The target was methylated-DNA--[protein]-cysteine S-methyltransferase.

Target sequence: MQKRKKNLRMRTQGEFSKRRITSFEQKVYEAVKSIPRGETRTYKQIAQAIGRPNAFRAVGTALGKNPDLKKIPCHRVVRSDGKVGGYRFGEKRKRKLLLGEGAVPRED

Starting nanobody, numbered sequentially along the chain: QVQLQESGGGLVQAGGSLRLSCAASGSISRFYSYTWYRQAPGKQREWVATMFNNGPAFYASSVEGRFTLSRDNAKNTVYLQMNSLKPEDTAVYYCNLSQDDDEYWGQGTQVTVSS

The predicted pose of the binder on its target:
Amino acid sequence: MQKRKKNLRMRTQGEFSKRRITSFEQKVYEAVKSIPRGETRTYKQIAQAIGRPNAFRAVGTALGKNPDLKKIPCHRVVRSDGKVGGYRFGEKRKRKLLLGEGAVPRED
Amino acid sequence: QVQLQESGGGLVQAGGSLRLSCAASGSISRFYSYTWYRQAPGKQREWVATMFNNGPAFYASSVEGRFTLSRDNAKNTVYLQMNSLKPEDTAVYYCNLSQDDDEYWGQGTQVTVSS
Repeated sequence: MQKRKKNLRMRTQGEFSKRRITSFEQKVYEAVKSIPRGETRTYKQIAQAIGRPNAFRAVGTALGKNPDLKKIPCHRVVRSDGKVGGYRFGEKRKRKLLLGEGAVPRED
Repeated sequence: QVQLQESGGGLVQAGGSLRLSCAASGSISRFYSYTWYRQAPGKQREWVATMFNNGPAFYASSVEGRFTLSRDNAKNTVYLQMNSLKPEDTAVYYCNLSQDDDEYWGQGTQVTVSS
């Protein structure tokens, strides 16, 4: 295990800015942060809302890189066919989160 | 059912300013997103700016720094302040409000920027 500068950066701000967020990713995360609890949006709806209507696969990729699962509720983004879609910790966990929020995902 | 009407367009010289209004027939406080699009003759509709309900506005690169999206929930109106206008901003501008599966469009207002 090699810890080059990790110990020095963990003390303050360095740990909280571990990677750079692109302009596209920032728009995606802000759109997702605005989804109310108990509601969902589709990947296509997110893409459309940020002016990139054809970029729904890229939306999925951005959500897979979600830097803060507590502040960015990416589990609220689902497929347009009603299926829950992918999630960092598995579709079963995503479905459980949605049900606990009162959202009714489509059964697979 | 919400009806939207854009106004505030017109003819303006390059470098000038216009403020577009999108007046709604009912409350706008419940929408997820508030968006402006534009369409020039013979071109596809182009995204201009979006504001999320509790978030900041985002802009197309072609208008960033010149256009400002805002809204007044008490007046049920969405605004687009357009400064430093260029001939390439000439288009019909459309207001779009979205929540869940509902999406509402206005009829559009013409903006013409002369050089």

All structures and binding effects here were computed, and would need experiments to confirm them.

## Candidate 1: Tyr32 and Phe52

The first candidate put phenylalanine in place of the binder's Tyr32 and glutamate in place of its Phe52. Tyr32, in CDR1, had hydrogen-bonded to the backbone of target Ala31 and packed against Ala31, Ser34, Ile35 and Arg41. Phe52, in CDR2, had covered target Glu30, Ala31, Ser34, Ala49 and Ile50.

Predicted binding was far lower, and the starting sequence remained the working design. No reliable pose emerged. Losing a hydroxyl or bringing a negative charge onto a largely nonpolar patch beside Glu30 could each have been responsible.

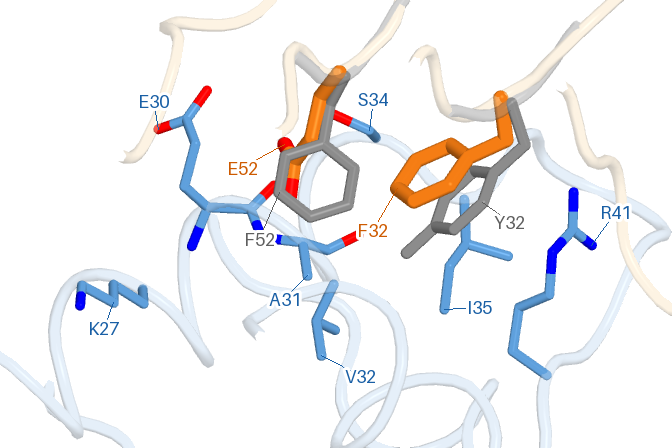
Phe32 and Glu52 overlaid on the earlier pose near target Glu30, Ala31, Ser34 and Arg41, with old side chains gray, new ones orange and target residues blue. Throughout, dashed lines are the polar contacts of just the one model drawn; some don't hold up in repeat predictions, and the text doesn't count them.

## Candidate 2: Phe58

Arginine went in place of the binder's Phe58, a CDR2 residue lying against Lys27 and Glu30 on a target helix.

The edit gave a much worse predicted binder and was dropped. The complex could not be modelled with confidence. Arginine might have paired with Glu30, but lysine and glutamate also offer hydrocarbon stems, and these probably favored a nonpolar neighbor.

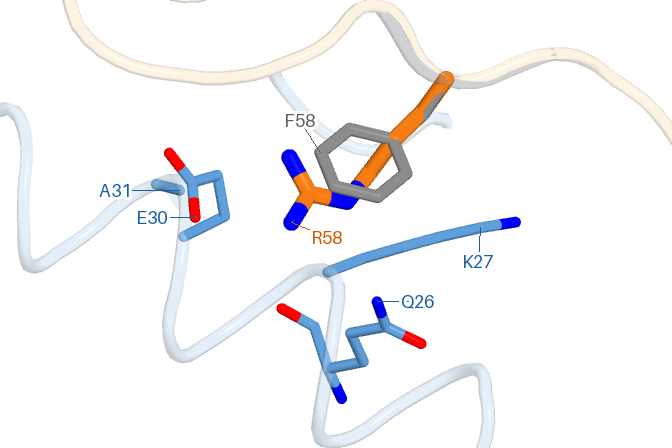
Arg58 overlaid on the earlier pose beside target Lys27 and Glu30.

## Candidate 3: Phe58

Lysine was tried in place of the binder's Phe58, the ring resting on target Lys27 and Glu30.

It likely made the binder far looser than the working design, which was retained. With no dependable pose, the cause could only be inferred: a flexible, charged chain would pack poorly here and might repel Lys27.

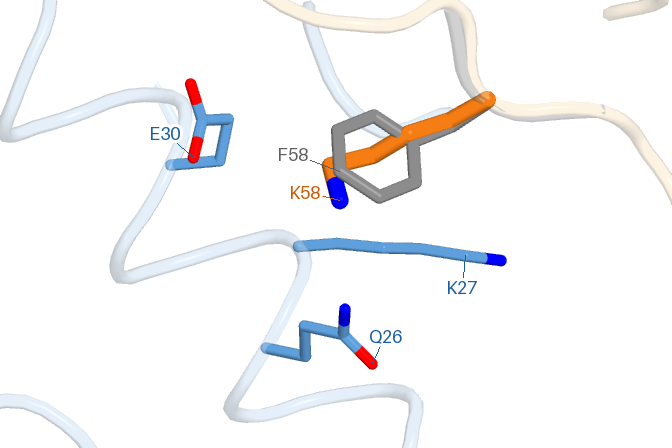
Lys58 overlaid on the earlier pose beside target Lys27 and Glu30.

## Candidate 4: Tyr32 and Gly55

This candidate had leucine in place of the binder's Tyr32 and aspartate in place of its Gly55. The tyrosine had spanned target Ala31, Ser34, Ile35 and Arg41, while the glycine, in CDR2, only grazed target Glu30.

Computed binding fell sharply, and neither edit was kept. No convincing arrangement was found. Leucine lacked tyrosine's reach and hydrogen bond, and aspartate brought like charge toward Glu30, so either could have contributed.

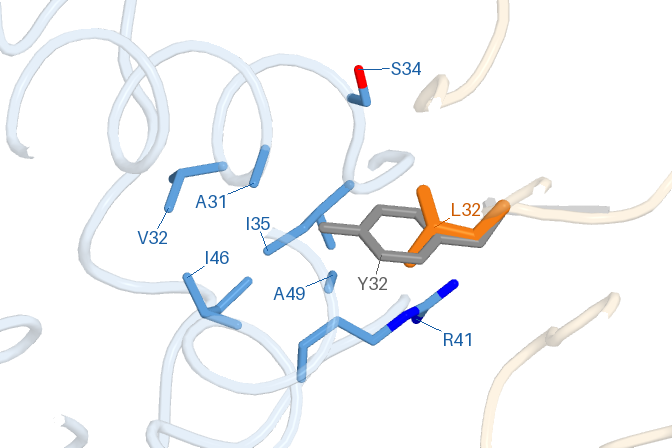
Leu32 overlaid on the earlier pose among target Ala31, Ser34, Ile35 and Arg41.

## Candidate 5: Phe58

Proline went in place of the binder's Phe58, which had packed on target Lys27 and Glu30.

The prediction was a much worse binder, and the edit was discarded. The pose became uncertain. Although nonpolar, proline is short and lacks a backbone NH, so it may have both lost packing and disturbed the strand.

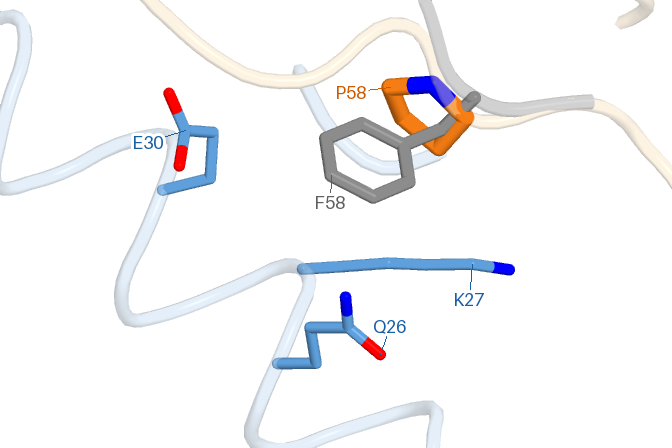
Pro58 overlaid on the earlier pose near target Lys27 and Glu30.

## Candidate 6: Phe52 and Phe58

The binder received leucine in place of Phe52 and glutamate in place of Phe58. Between them, these rings had covered target Lys27, Glu30, Ala31, Ser34, Ala49 and Ile50.

The pair likely made the binder far looser, so the working design stood. No trustworthy pose resulted. A charge at position 58 was a plausible cause, given the earlier results there, but the edits were not separated.

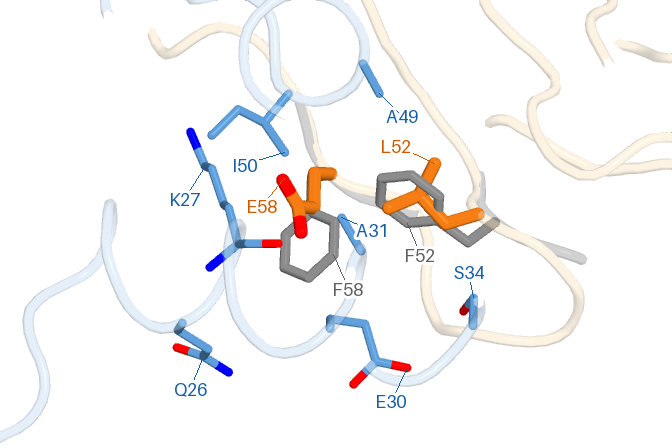
Leu52 and Glu58 overlaid on the earlier pose near target Lys27, Glu30, Ala31 and Ala49.

## Candidate 7: Phe58 and Asp100

Glycine went in place of the binder's Phe58, the partner of target Lys27 and Glu30, and arginine in place of its Asp100. That CDR3 aspartate had formed a salt bridge with target Arg41 and a backbone hydrogen bond to Gln45, while sitting near the like-charged Glu39.

Modelled binding was much lower, and both edits were dropped. The binder found no settled placement. Glycine removed the side-chain packing and arginine could have repelled Arg41, though their shares were unknown.

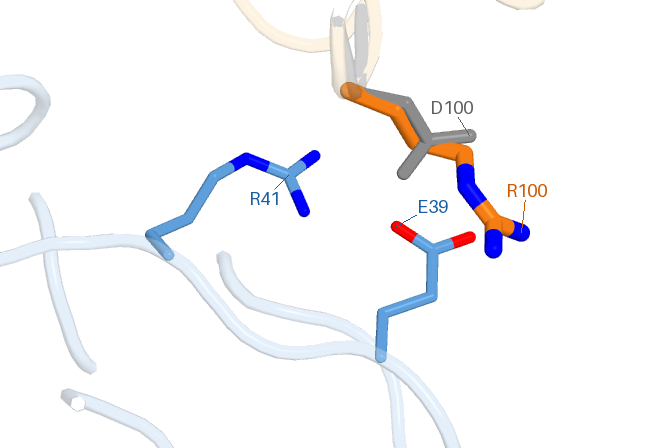
Arg100 overlaid on the earlier pose near target Glu39 and Arg41.

## Candidate 8: Phe52 and Asp100

This candidate had leucine in place of the binder's Phe52, which lay on the target patch around Ala31 and Ala49, and proline in place of its Asp100, the partner of target Arg41 and Gln45.

The prediction showed essentially no change in binding, and the working design was kept. The pose shifted: Leu52 packed only on target Ala31 and Ala49, and Pro100 brushed Gln45. The binder's Tyr32 lost its hydrogen bond and its packing on Ser34 and Ile35 but reached Gln45, while its Phe58 gained Ala31 and Ile50. The new packing apparently offset the losses, suggesting that neither the ring at 52 nor the salt bridge was indispensable.

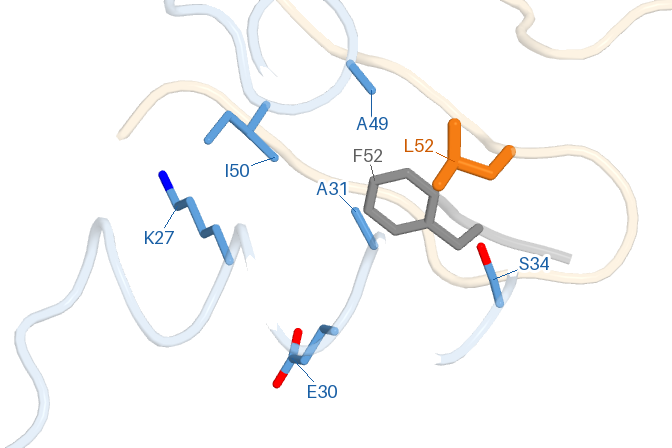
Leu52 near target Ala31 and Ala49.

## Candidate 9: Thr50 and Asp100

Methionine went in place of the binder's Thr50 and tyrosine in place of its Asp100. The CDR2 threonine had packed on target Ala49 and hydrogen-bonded to its backbone, and the aspartate had paired with target Arg41.

These edits likely made the binder far looser and were not kept. No pose was well supported. Both replaced a short polar group with a larger one, so crowding or lost polar contacts at either site could have mattered.

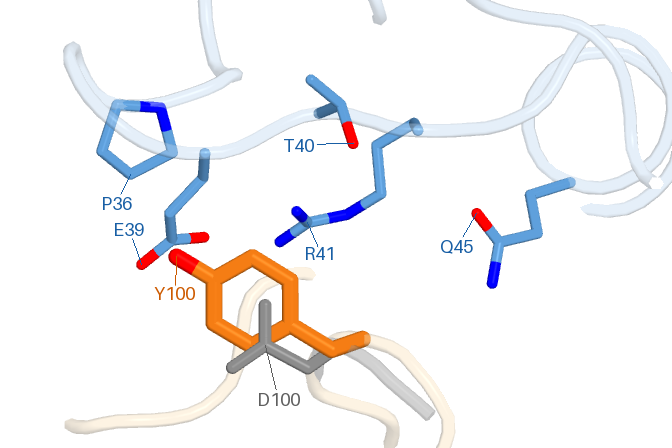
Tyr100 overlaid on the earlier pose near target Glu39, Arg41 and Gln45.

## Candidate 10: Gly55

Asparagine went in place of the binder's Gly55, which made only glancing contact with target Glu30.

Predicted binding dropped steeply, and glycine stayed. The complex had no reliable geometry, and so slight an original contact did not explain the loss. The CDR2 turn may have needed glycine's flexibility or small size.

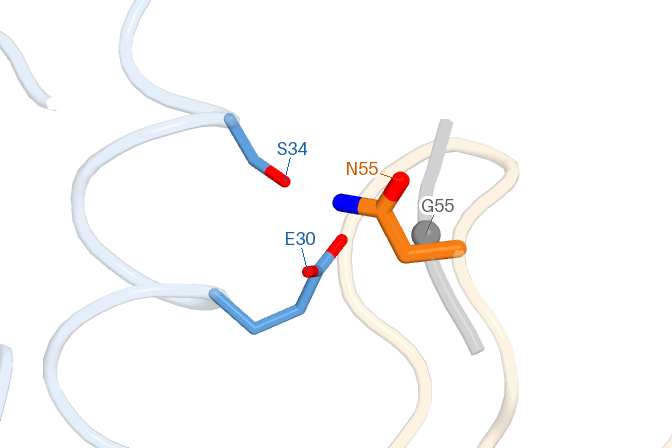
Asn55 overlaid on the earlier pose near target Glu30 and Ser34.

## Candidate 11: Tyr59

Leucine was tried in place of the binder's Tyr59, a CDR2 residue that just reached target Lys27.

Computed binding showed no real change, and the edit was not adopted. Leu59 made no lasting contact with the target, so this position probably contributed little to recognition.

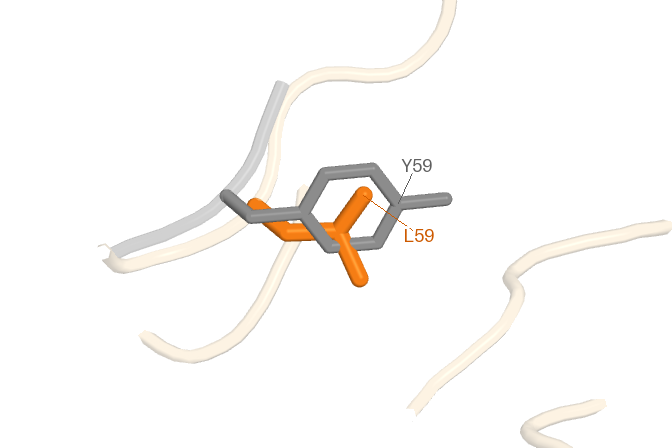
Leu59, with no target residue close enough to be drawn.

## Candidate 12: Tyr34

Leucine went in place of the binder's Tyr34, a CDR1 residue with no persistent target contact.

It likely made the binder much looser, and tyrosine was retained. No credible pose remained. Direct contacts could not account for this, but the ring may have supported the binding loops from within the nanobody.

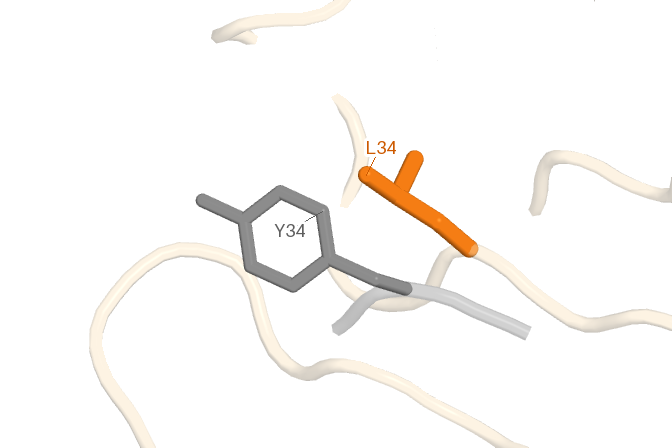
Leu34, with no target residue near enough to be shown.

## Candidate 13: Phe52

The edit was tyrosine in place of the binder's Phe52, which rested on target Glu30, Ala31, Ser34, Ala49 and Ile50.

Binding was predicted to be far lower, leaving the working design unchanged. One added hydroxyl was enough to leave the pose unresolved. The patch probably lacked room or a hydrogen-bonding partner for it, which would fit the tolerance of the smaller, nonpolar leucine in candidate 8.

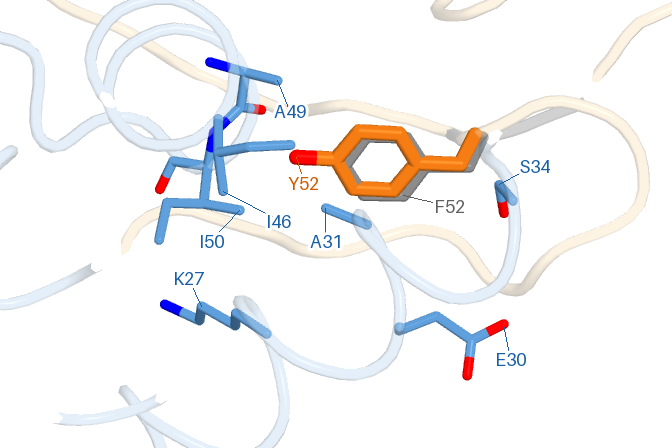
Tyr52 overlaid on the earlier pose among target Glu30, Ala31, Ala49 and Ile50.

## Candidate 14: Tyr32 and Pro56

Valine went in place of the binder's Tyr32, the partner of target Ala31, Ser34, Ile35 and Arg41, and lysine in place of its Pro56, a CDR2 residue packed on target Glu30.

The result was a much worse predicted binder, and both edits were set aside. No firm pose was obtained. Valine may have left the tyrosine's site underfilled, or lysine may have unsettled the loop.

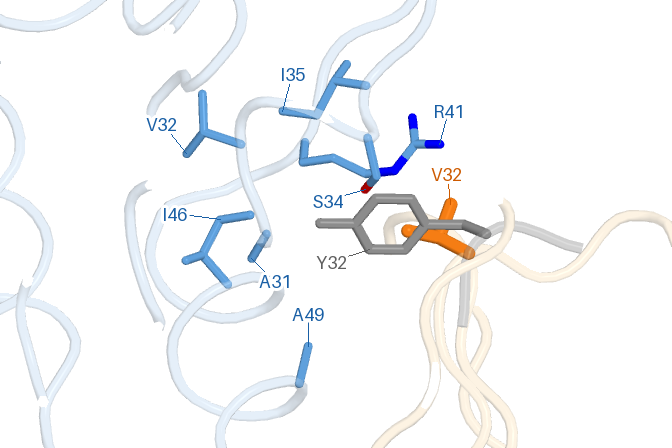
Val32 near target Ala31, Ser34, Ile35 and Arg41.

## Candidate 15: Tyr32

Tryptophan went in place of the binder's Tyr32, which had hydrogen-bonded to the backbone of target Ala31 and packed on Ala31, Ser34, Ile35 and Arg41.

The edit likely made the binder far tighter, and this candidate became the working design. Trp32 kept those contacts and added target Ile46 and Ala49. The larger indole probably filled the space between the helices more completely while still supplying a hydrogen-bond donor.

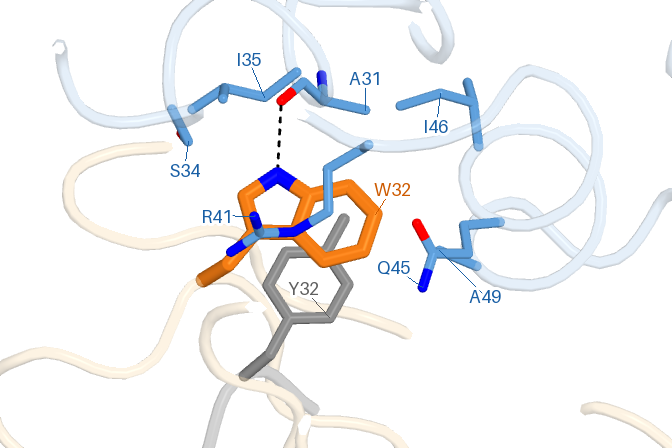
Trp32 among target Ala31, Ser34, Arg41, Ile46 and Ala49.

## Candidate 16: Asp100

Glycine went in place of the binder's Asp100. In the Trp32 design, this aspartate no longer bridged to target Arg41 and instead lay against the like-charged Glu39.

Modelled binding was higher, and the edit was carried forward. Gly100 made a backbone hydrogen bond to target Gln45, and the binder's Gln99 gained a hydrogen bond to Glu39. Removing an unpaired charge probably relieved repulsion and let CDR3 settle against the target.

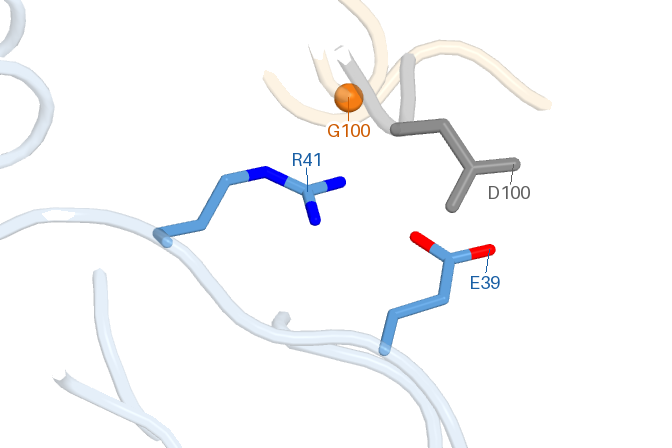
Gly100 near target Glu39 and Arg41.

## Candidate 17: Phe52 and Gly55

The binder received methionine in place of Phe52, which now packed on target Glu30, Ala31, Ala49 and Ile50, and asparagine in place of Gly55, which skimmed Glu30.

The pair gave a far worse predicted binder and was dropped. The pose was again indeterminate. Asparagine alone had done similar harm in candidate 10, so little could be concluded about methionine.

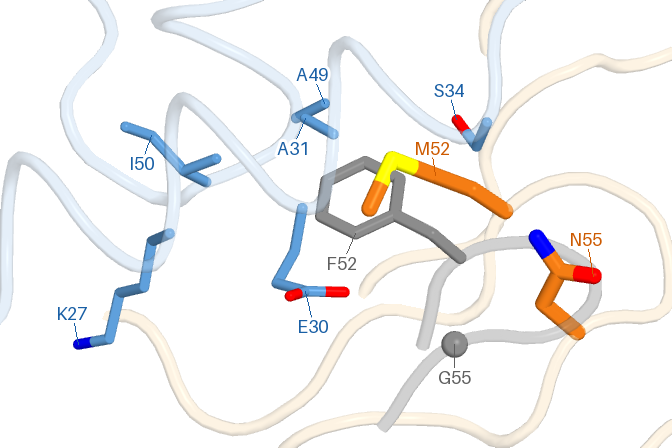
Met52 and Asn55 near target Glu30, Ala31, Ser34 and Ala49.

## Candidate 18: Asp101

Asparagine went in place of the binder's Asp101, a CDR3 residue in marginal contact with target Gln45.

It likely made the binder neither tighter nor looser, and the working design stood. Asn101 touched Gln45 just as lightly, suggesting that charge mattered little at this edge of the interface.

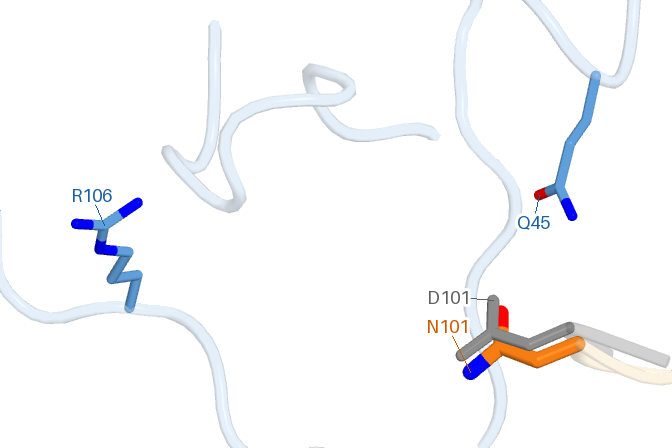
Asn101 near target Gln45 and Arg106.

## Candidate 19: Pro56 and Phe58

Serine went in place of the binder's Pro56, which packed on target Glu30, and isoleucine in place of its Phe58, which now lay on target Gln26, Lys27 and Glu30.

Predicted binding was higher, and both edits were kept. Ser56 hydrogen-bonded to Glu30 while still packing on it, and Ile58 held Lys27 and Glu30 and reached target Ile50. The binder's Trp32 exchanged its hydrogen bond to Ala31 for one to Ser34 and lost Ile35. Its framework Trp47 gained Lys27, and its Phe52 traded Ile50 for Ser34. The new polar contact and rearranged nonpolar packing may both have helped, but neither edit was tested alone.

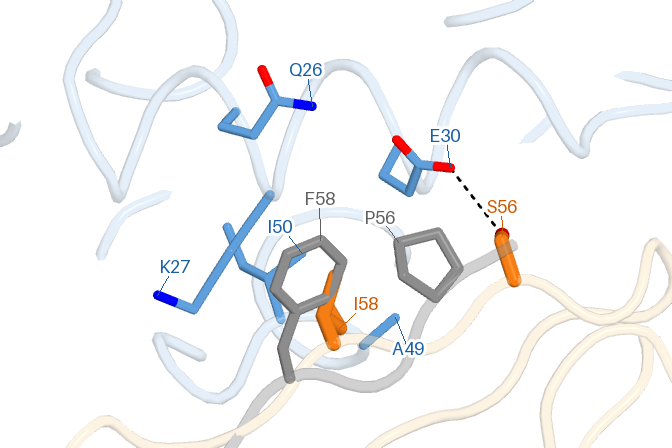
Ser56 and Ile58 near target Lys27, Glu30 and Ile50.

## The final design

The best design carried Trp32, Ser56, Ile58 and Gly100. It had a confidently modelled interface and was predicted to bind far better than the start.

Final sequence: QVQLQESGGGLVQAGGSLRLSCAASGSISRFWSYTWYRQAPGKQREWVATMFNNGSAIYASSVEGRFTLSRDNAKNTVYLQMNSLKPEDTAVYYCNLSQGDDEYWGQGTQVTVSS

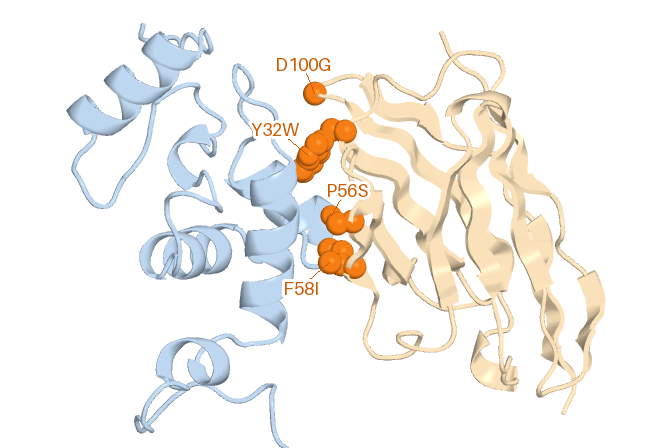
The whole final complex, with the target pale blue, the binder pale orange and the side chains that differ from the start as orange spheres.

The predictions favored a binder that covered the helical surface around target Ala31, Ile46, Ala49 and Ile50. Binder position 32 did best with a large aromatic hydrogen-bond donor, tryptophan. Position 52 suited a nonpolar group, with phenylalanine retained and leucine tolerated in one pairing. Position 58 suited a substantial hydrophobic side chain, phenylalanine or isoleucine, against target Lys27 and Glu30. The binder's Trp47 packed on target Lys27, Ile50 and Gly51.

Short or neutral polar groups completed the modelled interface. The binder's Thr50 bonded to the backbone of target Ala49, its Ser56 to Glu30 and its Gln99, in the final pose, to Arg41. With Trp32 present, glycine was preferred to an acid at position 100, near target Glu39.

The predictions argued against positive charge or proline at binder position 58, a hydroxyl on the ring at 52, and replacing the binder's Gly55 or Tyr34, despite their scant target contact. Smaller residues at 32, glutamate at 52 or 58, glycine at 58 and large side chains at 50 or 100 also fared badly, though only in paired edits.